The target is a DUF1844 domain-containing protein from the Cyanobacteriota/Melainabacteria group.

Target sequence: MRNDSDTNIAVPIAQDRLQGLEQELLAAETKYGLQSGEAGLALMALVEFLQTRPGNEERIKRLNERIDEIYEIYKAACEE

Starting nanobody, numbered sequentially along the chain: QVQLQESGGGLVQPGGSLRLSCAASGRTDGILAMSWFRQAPGKEREFVATAIVPGDAAFYADSVQGRFTVSRDNAKNTVYLQMNSLKPEDTAVYYCAIRRRTDSGIILIYWGQGTQVTVSS

Modelled complex:
């Protein structure tokens, strides 16, 4: 959630943080795979950030669909 | 609301072991991950380990790989951190964290209050 002391720098810091989270997701996908648990953690972090900003509802939906796909892989392994 | 109860910290000599526990209660549906972070004095909080829910898939920071093991007890919504071969640089406050997704797709993170681990001669 936003801090009051950061109002005049929130846009540049928010953009840097978003870019950093996107780069971490790409790195996890590249190193471990699109359906990896590491990609899943990076996806969760990205949703956590985007949900604090307006205008991201469709992107959040698509990211949650990817999280669900990864979750189902682990759920299927658990149900054997 | 999720309530987290941590336990297991303490003072131990180098090379020793400790087992941390974190029990989740309250709204425990939708938990995606149960994680451990730590914060040493003067440093930023850093990732230690996480367990993906469901199943036993676990991921570790490089600094603890091979020495720490995260595990879960599904029946109790409890995550554990077994810490072996402890070193002075493992000294920190250890925090349990849980990521829970709501029905609307919002991901909420809940933090424990922390438990001190001190590794010293």
């Amino acid at each position: 959630m936003r801090n009051d002391s950061d109002t005049n720098i929130a846009v540049p810091i928010a953009q840097d943080r978003l870019q950093g989270l996107e780069q971490e997701l790409l790195a996890a996908e590249t190193k471990y795979g699109l359906q990896s648990g590491e990609a899943g953690l990076a996806l969760m972090a990205l949703v956590e950030f985007l949900q604090t900003r307006p205008g991201n509802e469709e992107r959040i939906k698509r990211l949650n669909e990817r999280i669900d796909e990864i979750y189902e892989i682990y759920k299927a392994a658990c149900e054997e | 609301q999720v309530q987290l109860q941590e336990s297991g910290g303490g003072l131990v000599q180098p090379g020793g072991s400790l087992r941390l526990s974190c029990a989740a209660s309250g709204r425990t549906d939708g938990i995606l991950a149960m994680s451990w972070f730590r914060q040493a004095p003067g440093k930023e909080r850093e990732f230690v380990a996480t367990a993906i829910v469901p199943g036993d898939a676990a991921f570790y920071a490089d600094s603890v790989q091979g020495r720490f093991t995260v595990s879960r007890d599904n029946a109790k919504n409890t995550v554990y951190l077994q810490m072996n071969s402890l070193k002075p640089e493992d000294t920190a406050v250890y925090y349990c964290a849980i990521r829970r997704r709501t029905d609307s797709g919002i991901i909420l993170i809940y933090w424990g209050q922390g438990t001190q681990v001190t590794v010293s001669s």

All structures and effects on binding described here are computational predictions, and none has been measured.

The first mutant changes proline 54 to isoleucine in the nanobody's CDR2, where the proline rests against the target's Tyr71 and Lys75. It ranks worse than the starting design, which remains the parent sequence. No reliable complex is predicted, so the cause is uncertain; isoleucine may be too long for this spot in the present loop.

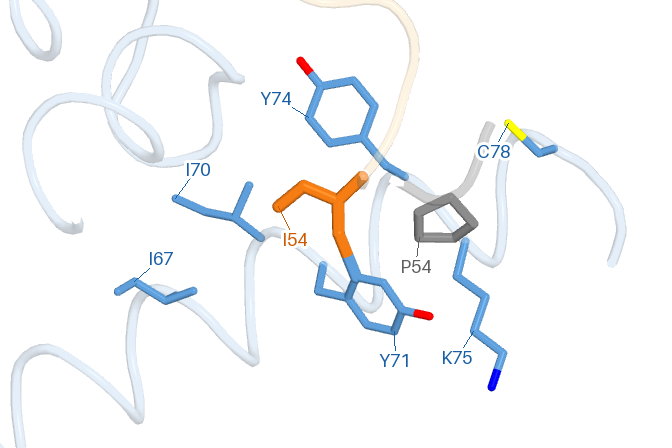
Proline 54 to isoleucine near the target's Tyr71, Tyr74 and Lys75, with the old side chain gray, the new one orange and target residues blue. Throughout, dashed lines are the polar contacts of just the one model drawn; only those that persist from model to model count as bonds in the text.

The next mutant combines leucine 32 to methionine, proline 54 to tryptophan, glycine 55 to leucine and arginine 101 to isoleucine. In CDR1, Leu32 lies against the target's Met44 and Tyr71. Pro54 meets Tyr71 and Lys75, Gly55 grazes Cys78, and Arg101 in CDR3 hydrogen bonds to Asn64 and forms a salt bridge with Asp68. Predicted affinity is far lower, and the mutant is dropped. Its placement is unresolved. Added bulk in CDR2 and the lost charge pair are both plausible causes.

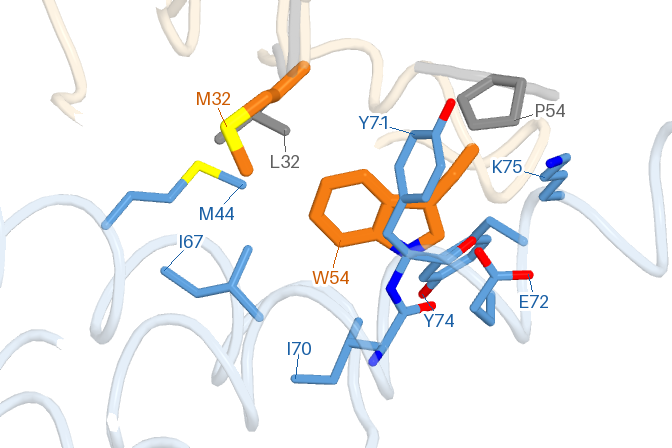
Proline 54 to tryptophan and leucine 32 to methionine, overlaid on the parent's pose near the target's Met44, Tyr71 and Lys75.

In CDR3, glycine 105 to leucine is paired with isoleucine 107 to glutamate. The backbone of Gly105 hydrogen bonds to the target's Asn64, while Ile107 covers Met44, Val47 and Glu48 and bonds to Gln51 through its backbone. The pair is expected to reduce affinity sharply and is not kept. No dependable pose emerges. Glutamate would bring a negative charge onto a largely nonpolar patch beside the target's Glu48, though the leucine could also hurt.

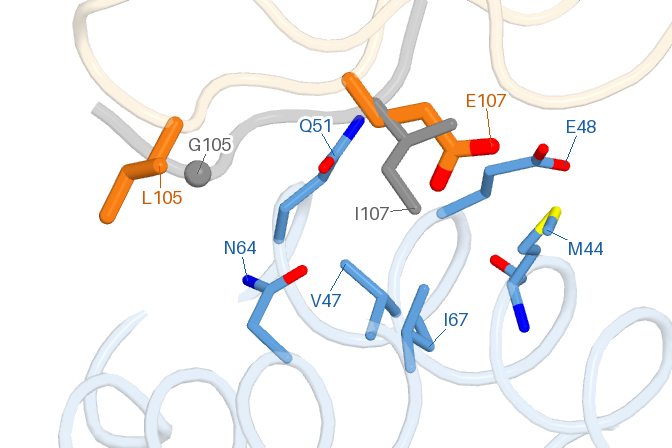
Isoleucine 107 to glutamate and glycine 105 to leucine, overlaid on the parent's pose near the target's Met44, Val47, Glu48 and Asn64.

Arginine 101 to proline and glycine 105 to phenylalanine together alter the binder residues that hold the target's Asn64 and Asp68. This mutant ranks far worse, leaving the parent sequence in place. The complex cannot be modelled with confidence. Proline cannot supply a salt bridge, and both replacements restrict the backbone, so CDR3 may lose its shape along with its polar contacts.

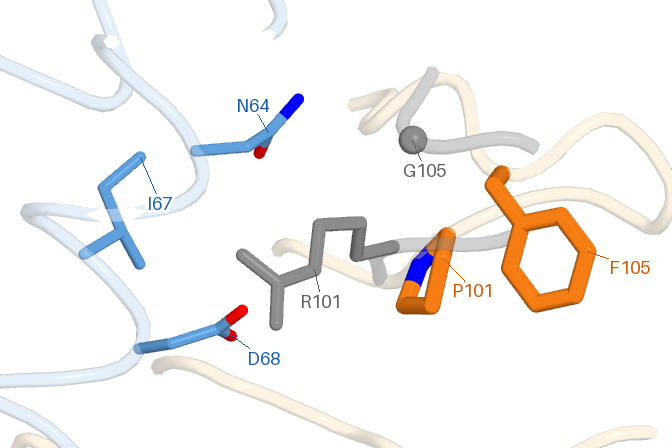
Glycine 105 to phenylalanine and arginine 101 to proline, overlaid on the parent's pose by the target's Asn64, Ile67 and Asp68.

Next come phenylalanine 59 to isoleucine in CDR2 and isoleucine 109 to threonine in CDR3. Phe59 sits on the target's Gly37, Glu38 and Leu41; Ile109 has no consistent partner. Predicted affinity is higher, and this becomes the parent sequence. Ile59 covers the same patch as the ring did, and Thr109 hydrogen bonds to the target's Glu48 through both side chain and backbone. Elsewhere, the binder's Arg99 shifts its packing from Glu48 to Ala45, Ile52 leaves Leu41, and Gly105 loses its bond to Asn64. The new bonds to Glu48 may explain the gain, but neither change is tested alone.

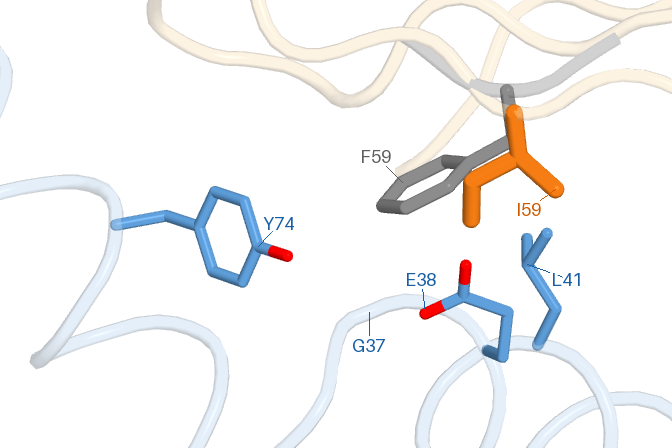
Phenylalanine 59 to isoleucine beside the target's Gly37, Glu38 and Leu41.

On this background, isoleucine 52 to leucine in CDR2 accompanies leucine 108 to tryptophan in CDR3. Ile52 leans on the target's Tyr74, and Leu108 only brushes Glu48. The mutant ranks better and both changes are carried forward. Leu52 lightly touches Gly37, Leu41, Tyr71 and Tyr74, while Trp108 stays peripheral. The binder's Leu32 gains a backbone hydrogen bond to Tyr71, Gly105 regains Asn64 and Ile107 firms up against Val47, although Pro54 loses Lys75 and Arg99 loses its salt bridge to Glu48. The benefit may come from a small resettling of the loops.

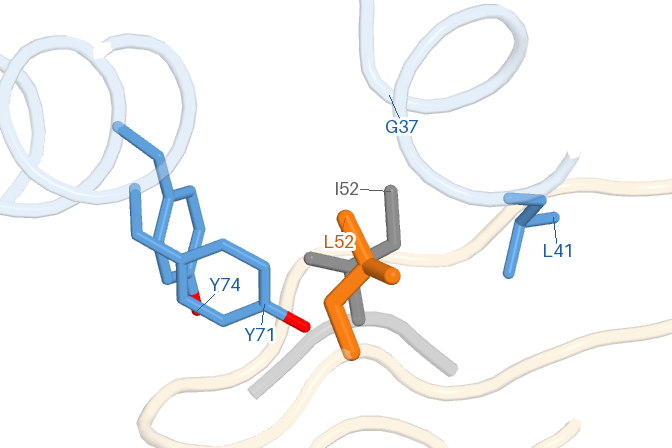
Isoleucine 52 to leucine among the target's Gly37, Leu41, Tyr71 and Tyr74.

Another mutant carries alanine 33 to aspartate in CDR1 and isoleucine 107 to serine. Ala33 makes glancing contact with the target's Leu41, Met44 and Tyr71, and Ile107 occupies the patch around Met44 and Val47. These changes are expected to reduce affinity greatly and are discarded. The nanobody docks differently, with Asp33 against Tyr71 and Ser107 touching Asn64 and bonding to it through the backbone. Removing a hydrophobic anchor and adding charge near nonpolar residues probably undermines the original arrangement.

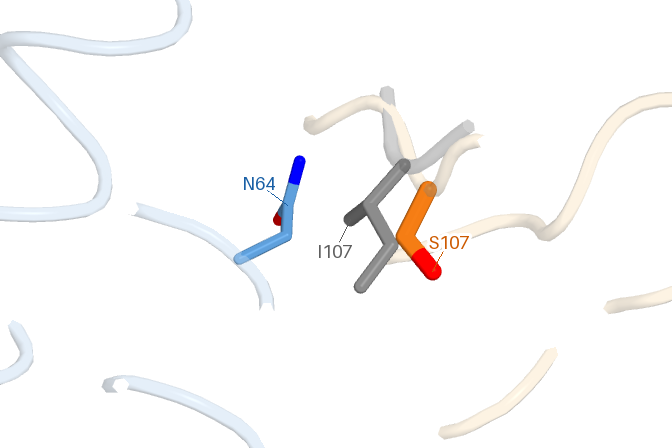
Isoleucine 107 to serine near the target's Asn64, with the parent binder overlaid on the mutant's pose.

Alanine 57 to serine is then tried with isoleucine 107 to arginine. Ala57, in CDR2, touches the target's Tyr74, and Ile107 still covers Met44, Val47 and Glu48. The result ranks far worse, so the parent sequence stands. No convincing pose is found. Although arginine could in principle pair with the target's Glu48, every mutant with a polar or charged residue at 107 has fared badly. That suggests a need for hydrophobic packing, with the caveat that each carries a second change.

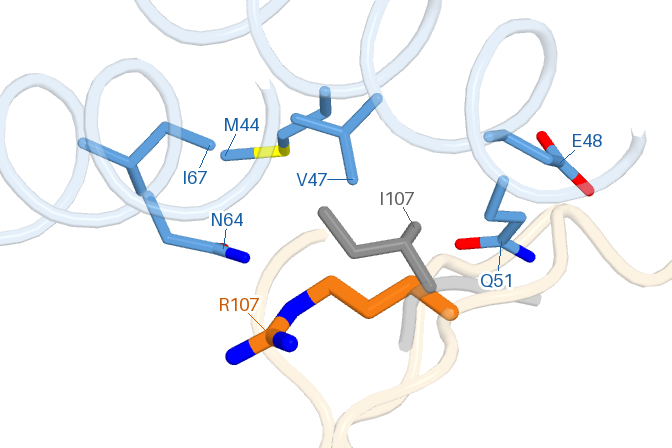
Isoleucine 107 to arginine, overlaid on the parent's pose near the target's Met44, Val47, Glu48 and Gln51.

Proline 54 to valine is tested alone, at a point where the proline packs only against the target's Tyr71. This change is expected to enhance affinity and joins the parent sequence. Val54 reaches Tyr74 and Lys75 as well as Tyr71, so a compact branched side chain appears to fit this stretch of helix. The longer isoleucine ranked worse here, but on a different parent, so size may not be the whole explanation.

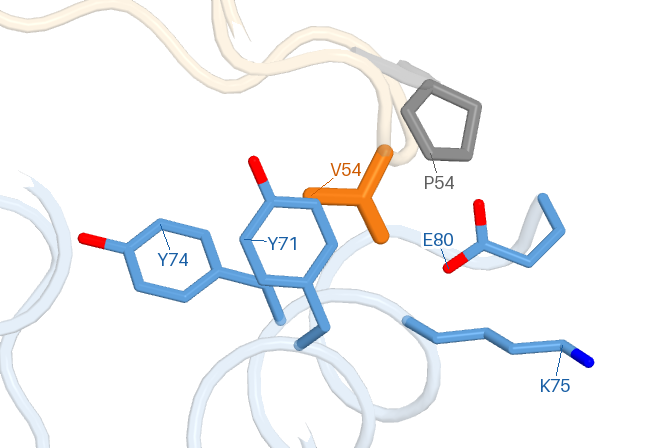
Proline 54 to valine against the target's Tyr71, Tyr74 and Lys75.

Within CDR2, threonine 50 to serine is combined with isoleucine 59 to proline. Both original residues touch the target's Leu41, and Ile59 also meets Gly37 and Glu38. Predicted affinity is lower, and neither change is retained. The replacements keep the same partners; the binder's Arg99 recovers its salt bridge to Glu48, while Val54 loses Lys75. Smaller side chains may cover Leu41 less completely, or proline may strain the backbone.

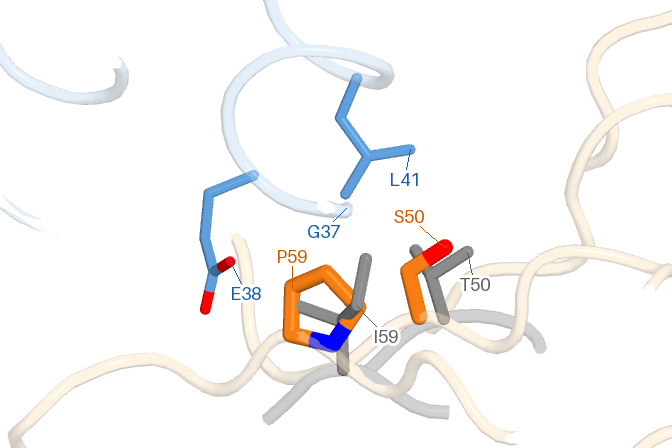
Isoleucine 59 to proline and threonine 50 to serine by the target's Gly37, Glu38 and Leu41.

Alanine 58 to threonine affects a CDR2 residue with no lasting contact to the target. The mutant ranks about the same, and the parent sequence keeps its alanine. Thr58 finds no partner either, which probably explains the neutral result.

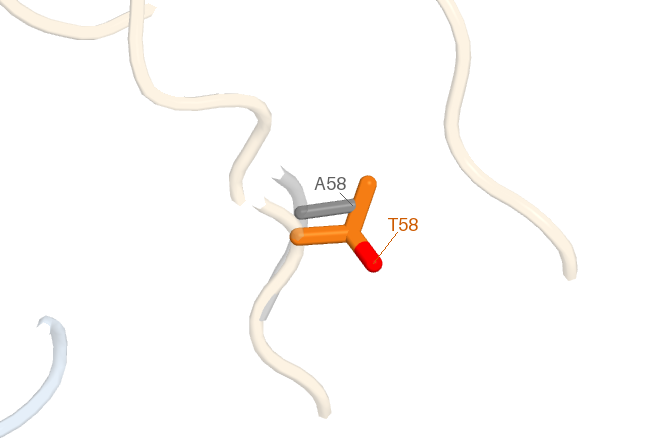
Alanine 58 to threonine, with no target residue close enough to be drawn.

The following mutant brings together leucine 32 to isoleucine, aspartate 103 to serine, isoleucine 106 to lysine and threonine 109 to lysine. Leu32 contacts the target's Met44 and Tyr71. In CDR3, Asp103 has no stable partner, Ile106 rests on Gln51, and Thr109 hydrogen bonds to Glu48. It ranks better and becomes the parent sequence. Ile32 and Lys106 preserve their predecessors' contacts, and Ser103 remains free. Lys109 packs against the target's Glu48 and forms a salt bridge with it, as does the binder's Arg99. Arg99 gives up Ala45, and Leu52 loses Leu41. A more positive CDR3 plausibly suits this acidic surface, although no single change can be credited.

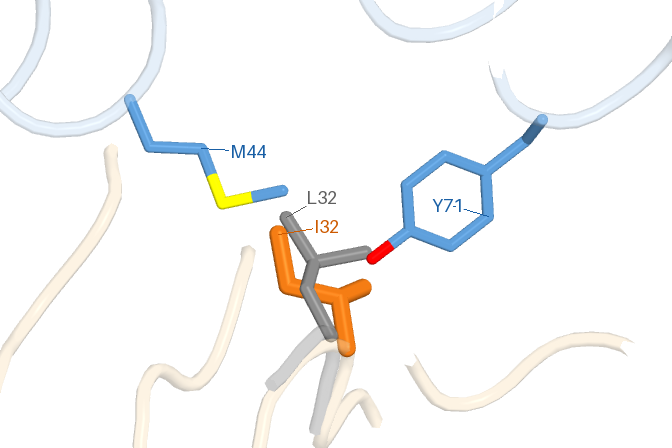
Leucine 32 to isoleucine beside the target's Met44 and Tyr71.

Isoleucine 32 to phenylalanine is paired with tryptophan 108 to tyrosine. Ile32 packs against the target's Met44 and Tyr71, with a backbone hydrogen bond to the latter, while Trp108 now skims Gln51. Predicted affinity falls steeply, and the pair is set aside. There is no trustworthy pose to inspect. Since position 108 is marginal to the interface, crowding by the ring at 32 is the likelier cause, though tryptophan may help support its own loop.

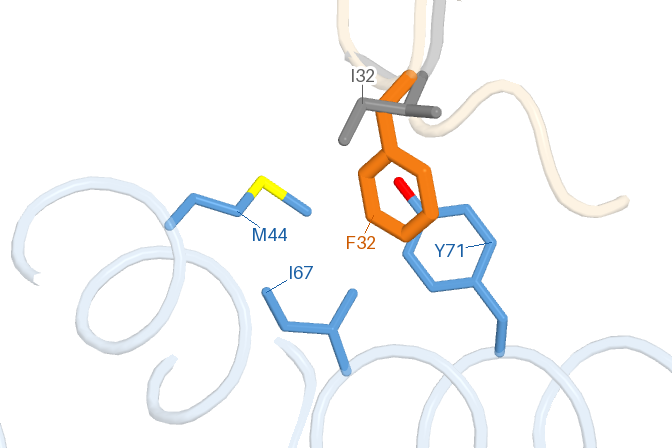
Isoleucine 32 to phenylalanine, overlaid on the parent's pose near the target's Met44, Ile67 and Tyr71.

Glycine 105 to aspartate and lysine 109 to glycine replace the residues that make a backbone bond to the target's Asn64 and a salt bridge to its Glu48, respectively. This mutant ranks far worse and is not carried forward. Asp105 keeps the backbone bond and adds packing on Asn64. Gly109 offers Glu48 only a backbone hydrogen bond, and the binder's Arg99 stops packing against that glutamate. The weaker hold on Glu48, together with a more negative loop, probably accounts for the loss.

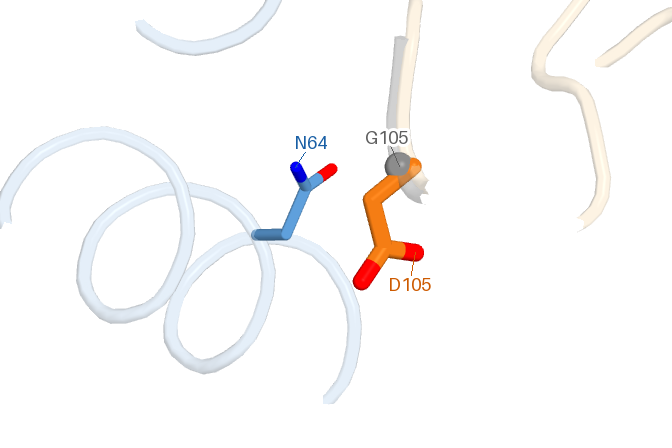
Glycine 105 to aspartate next to the target's Asn64.

Isoleucine 59 to glutamate is made together with glycine 105 to glutamate. Ile59 covers the target's Gly37, Glu38 and Leu41, and Gly105 bonds to Asn64. A large reduction in affinity is expected, so the parent sequence is unchanged. The prediction settles on no clear pose. Repulsion is a reasonable guess, because the binder's Glu59 would face Glu38 and its Glu105 would lie in the neighborhood of Asp68.

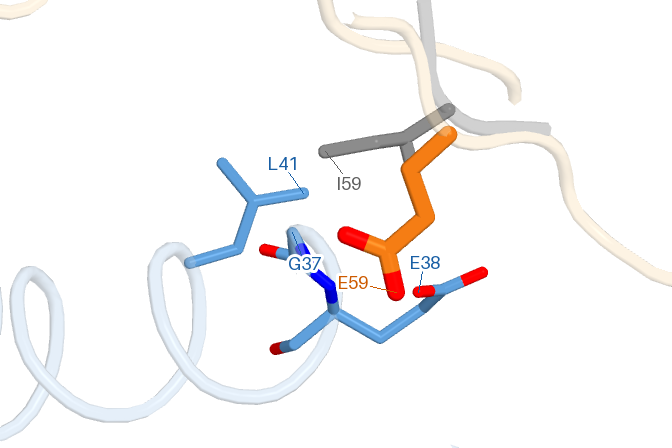
Isoleucine 59 to glutamate, overlaid on the parent's pose by the target's Gly37, Glu38 and Leu41.

Threonine 50 to valine comes with leucine 52 to isoleucine, the starting residue at that position. Thr50 touches the target's Leu41, and Leu52 now sits against Tyr71 and Tyr74. Predicted affinity is much lower, and the mutant is dropped. No confident complex results. The contacts do not explain so large an effect from such conservative changes, especially as earlier parents accommodate Ile52.

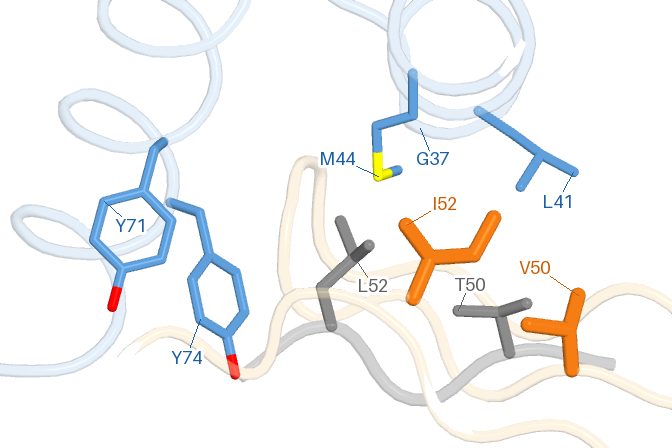
Leucine 52 to isoleucine and threonine 50 to valine near the target's Leu41, Tyr71 and Tyr74.

Another combination is alanine 33 to threonine, isoleucine 59 to phenylalanine, arginine 101 to lysine and lysine 109 to isoleucine. Ala33 lightly touches the target's Met44 and Tyr71, Ile59 covers Gly37, Glu38 and Leu41, Arg101 holds Asn64 and Asp68, and Lys109 pairs with Glu48. It ranks far worse than the parent sequence, which is retained. Thr33 packs on Met44 and Phe59 extends to Tyr74, but Lys101 keeps only the bridge to Asp68, and Ile109 scarcely reaches Glu48. The binder's Ile32 loses its backbone bond to Tyr71, Leu52 leaves that tyrosine, and framework Phe47 leaves Leu41. The added bulk apparently fails to offset these scattered losses.

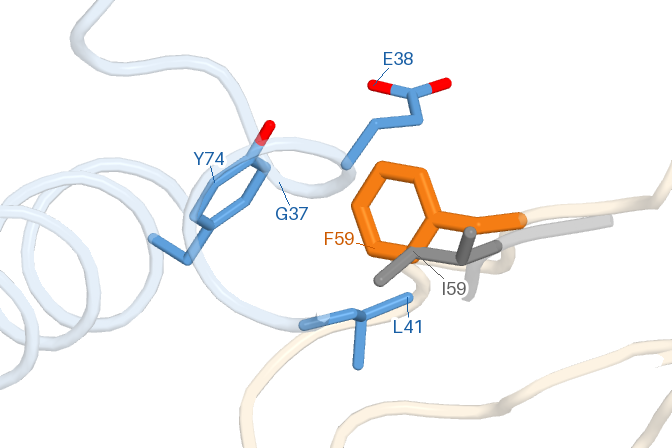
Isoleucine 59 to phenylalanine by the target's Gly37, Glu38, Leu41 and Tyr74.

Arginine 101 to isoleucine is tested by itself, replacing the side chain that hydrogen bonds to the target's Asn64 and pairs with Asp68. The change is expected to reduce affinity severely and is not kept. No reliable pose remains. Isoleucine can make neither interaction, and this isolated change is the clearest evidence that the modelled interface depends on Arg101.

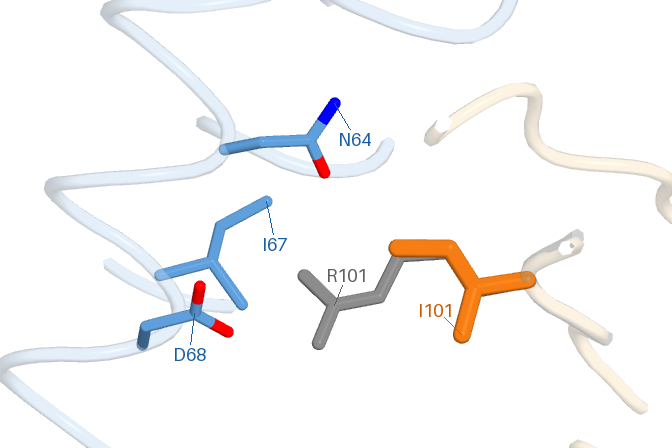
Arginine 101 to isoleucine, overlaid on the parent's pose near the target's Asn64, Ile67 and Asp68.

The best design overall is the standing parent sequence, which ranks far better than the start and has a confidently predicted interface. It differs from the start by Ile32, Leu52, Val54, Ile59, Ser103, Lys106, Trp108 and Lys109.

Final sequence: QVQLQESGGGLVQPGGSLRLSCAASGRTDGIIAMSWFRQAPGKEREFVATALVVGDAAIYADSVQGRFTVSRDNAKNTVYLQMNSLKPEDTAVYYCAIRRRTSSGKIWKYWGQGTQVTVSS

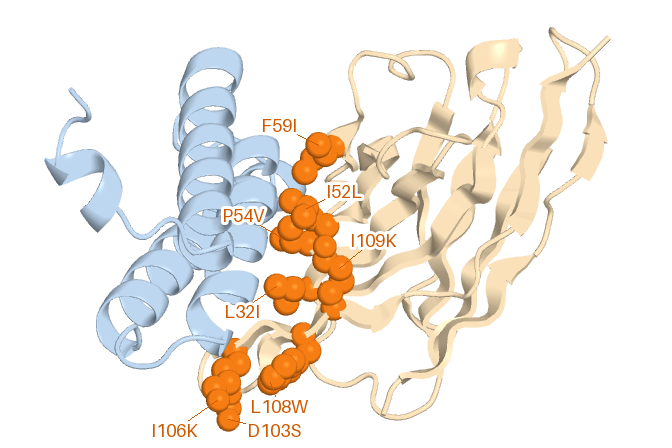
The whole final complex, with the target pale blue, the binder pale orange and side chains that differ from the start shown as orange spheres.

Against this helical face, the predictions favor compact nonpolar side chains flanked by positive charges. The binder's Ile32 and Ile107 cover the target's Met44, extending to Tyr71 and Val47 respectively. Leu52, Val54 and Ala57 share the surface around the target's Tyr71 and Tyr74, with valine the only improvement shown in isolation. Ile59, Thr50 and framework Phe47 cover the target's Leu41.

For the polar contacts, the predictions favor arginine at binder position 101 facing Asn64 and Asp68, and Arg99 and Lys109 facing Glu48. Framework Asp62 also pairs with the target's Lys31, though it is never varied. Glycine is the safest choice at 105, since every mutant replacing it ranks far worse, albeit always with another change.

The predictions argue most directly against losing Arg101. Combined changes also caution against polar or charged residues at binder position 107, large rings at 32 or 54, acidic residues at 33, 59 or 105, and giving up the positive charge at 109.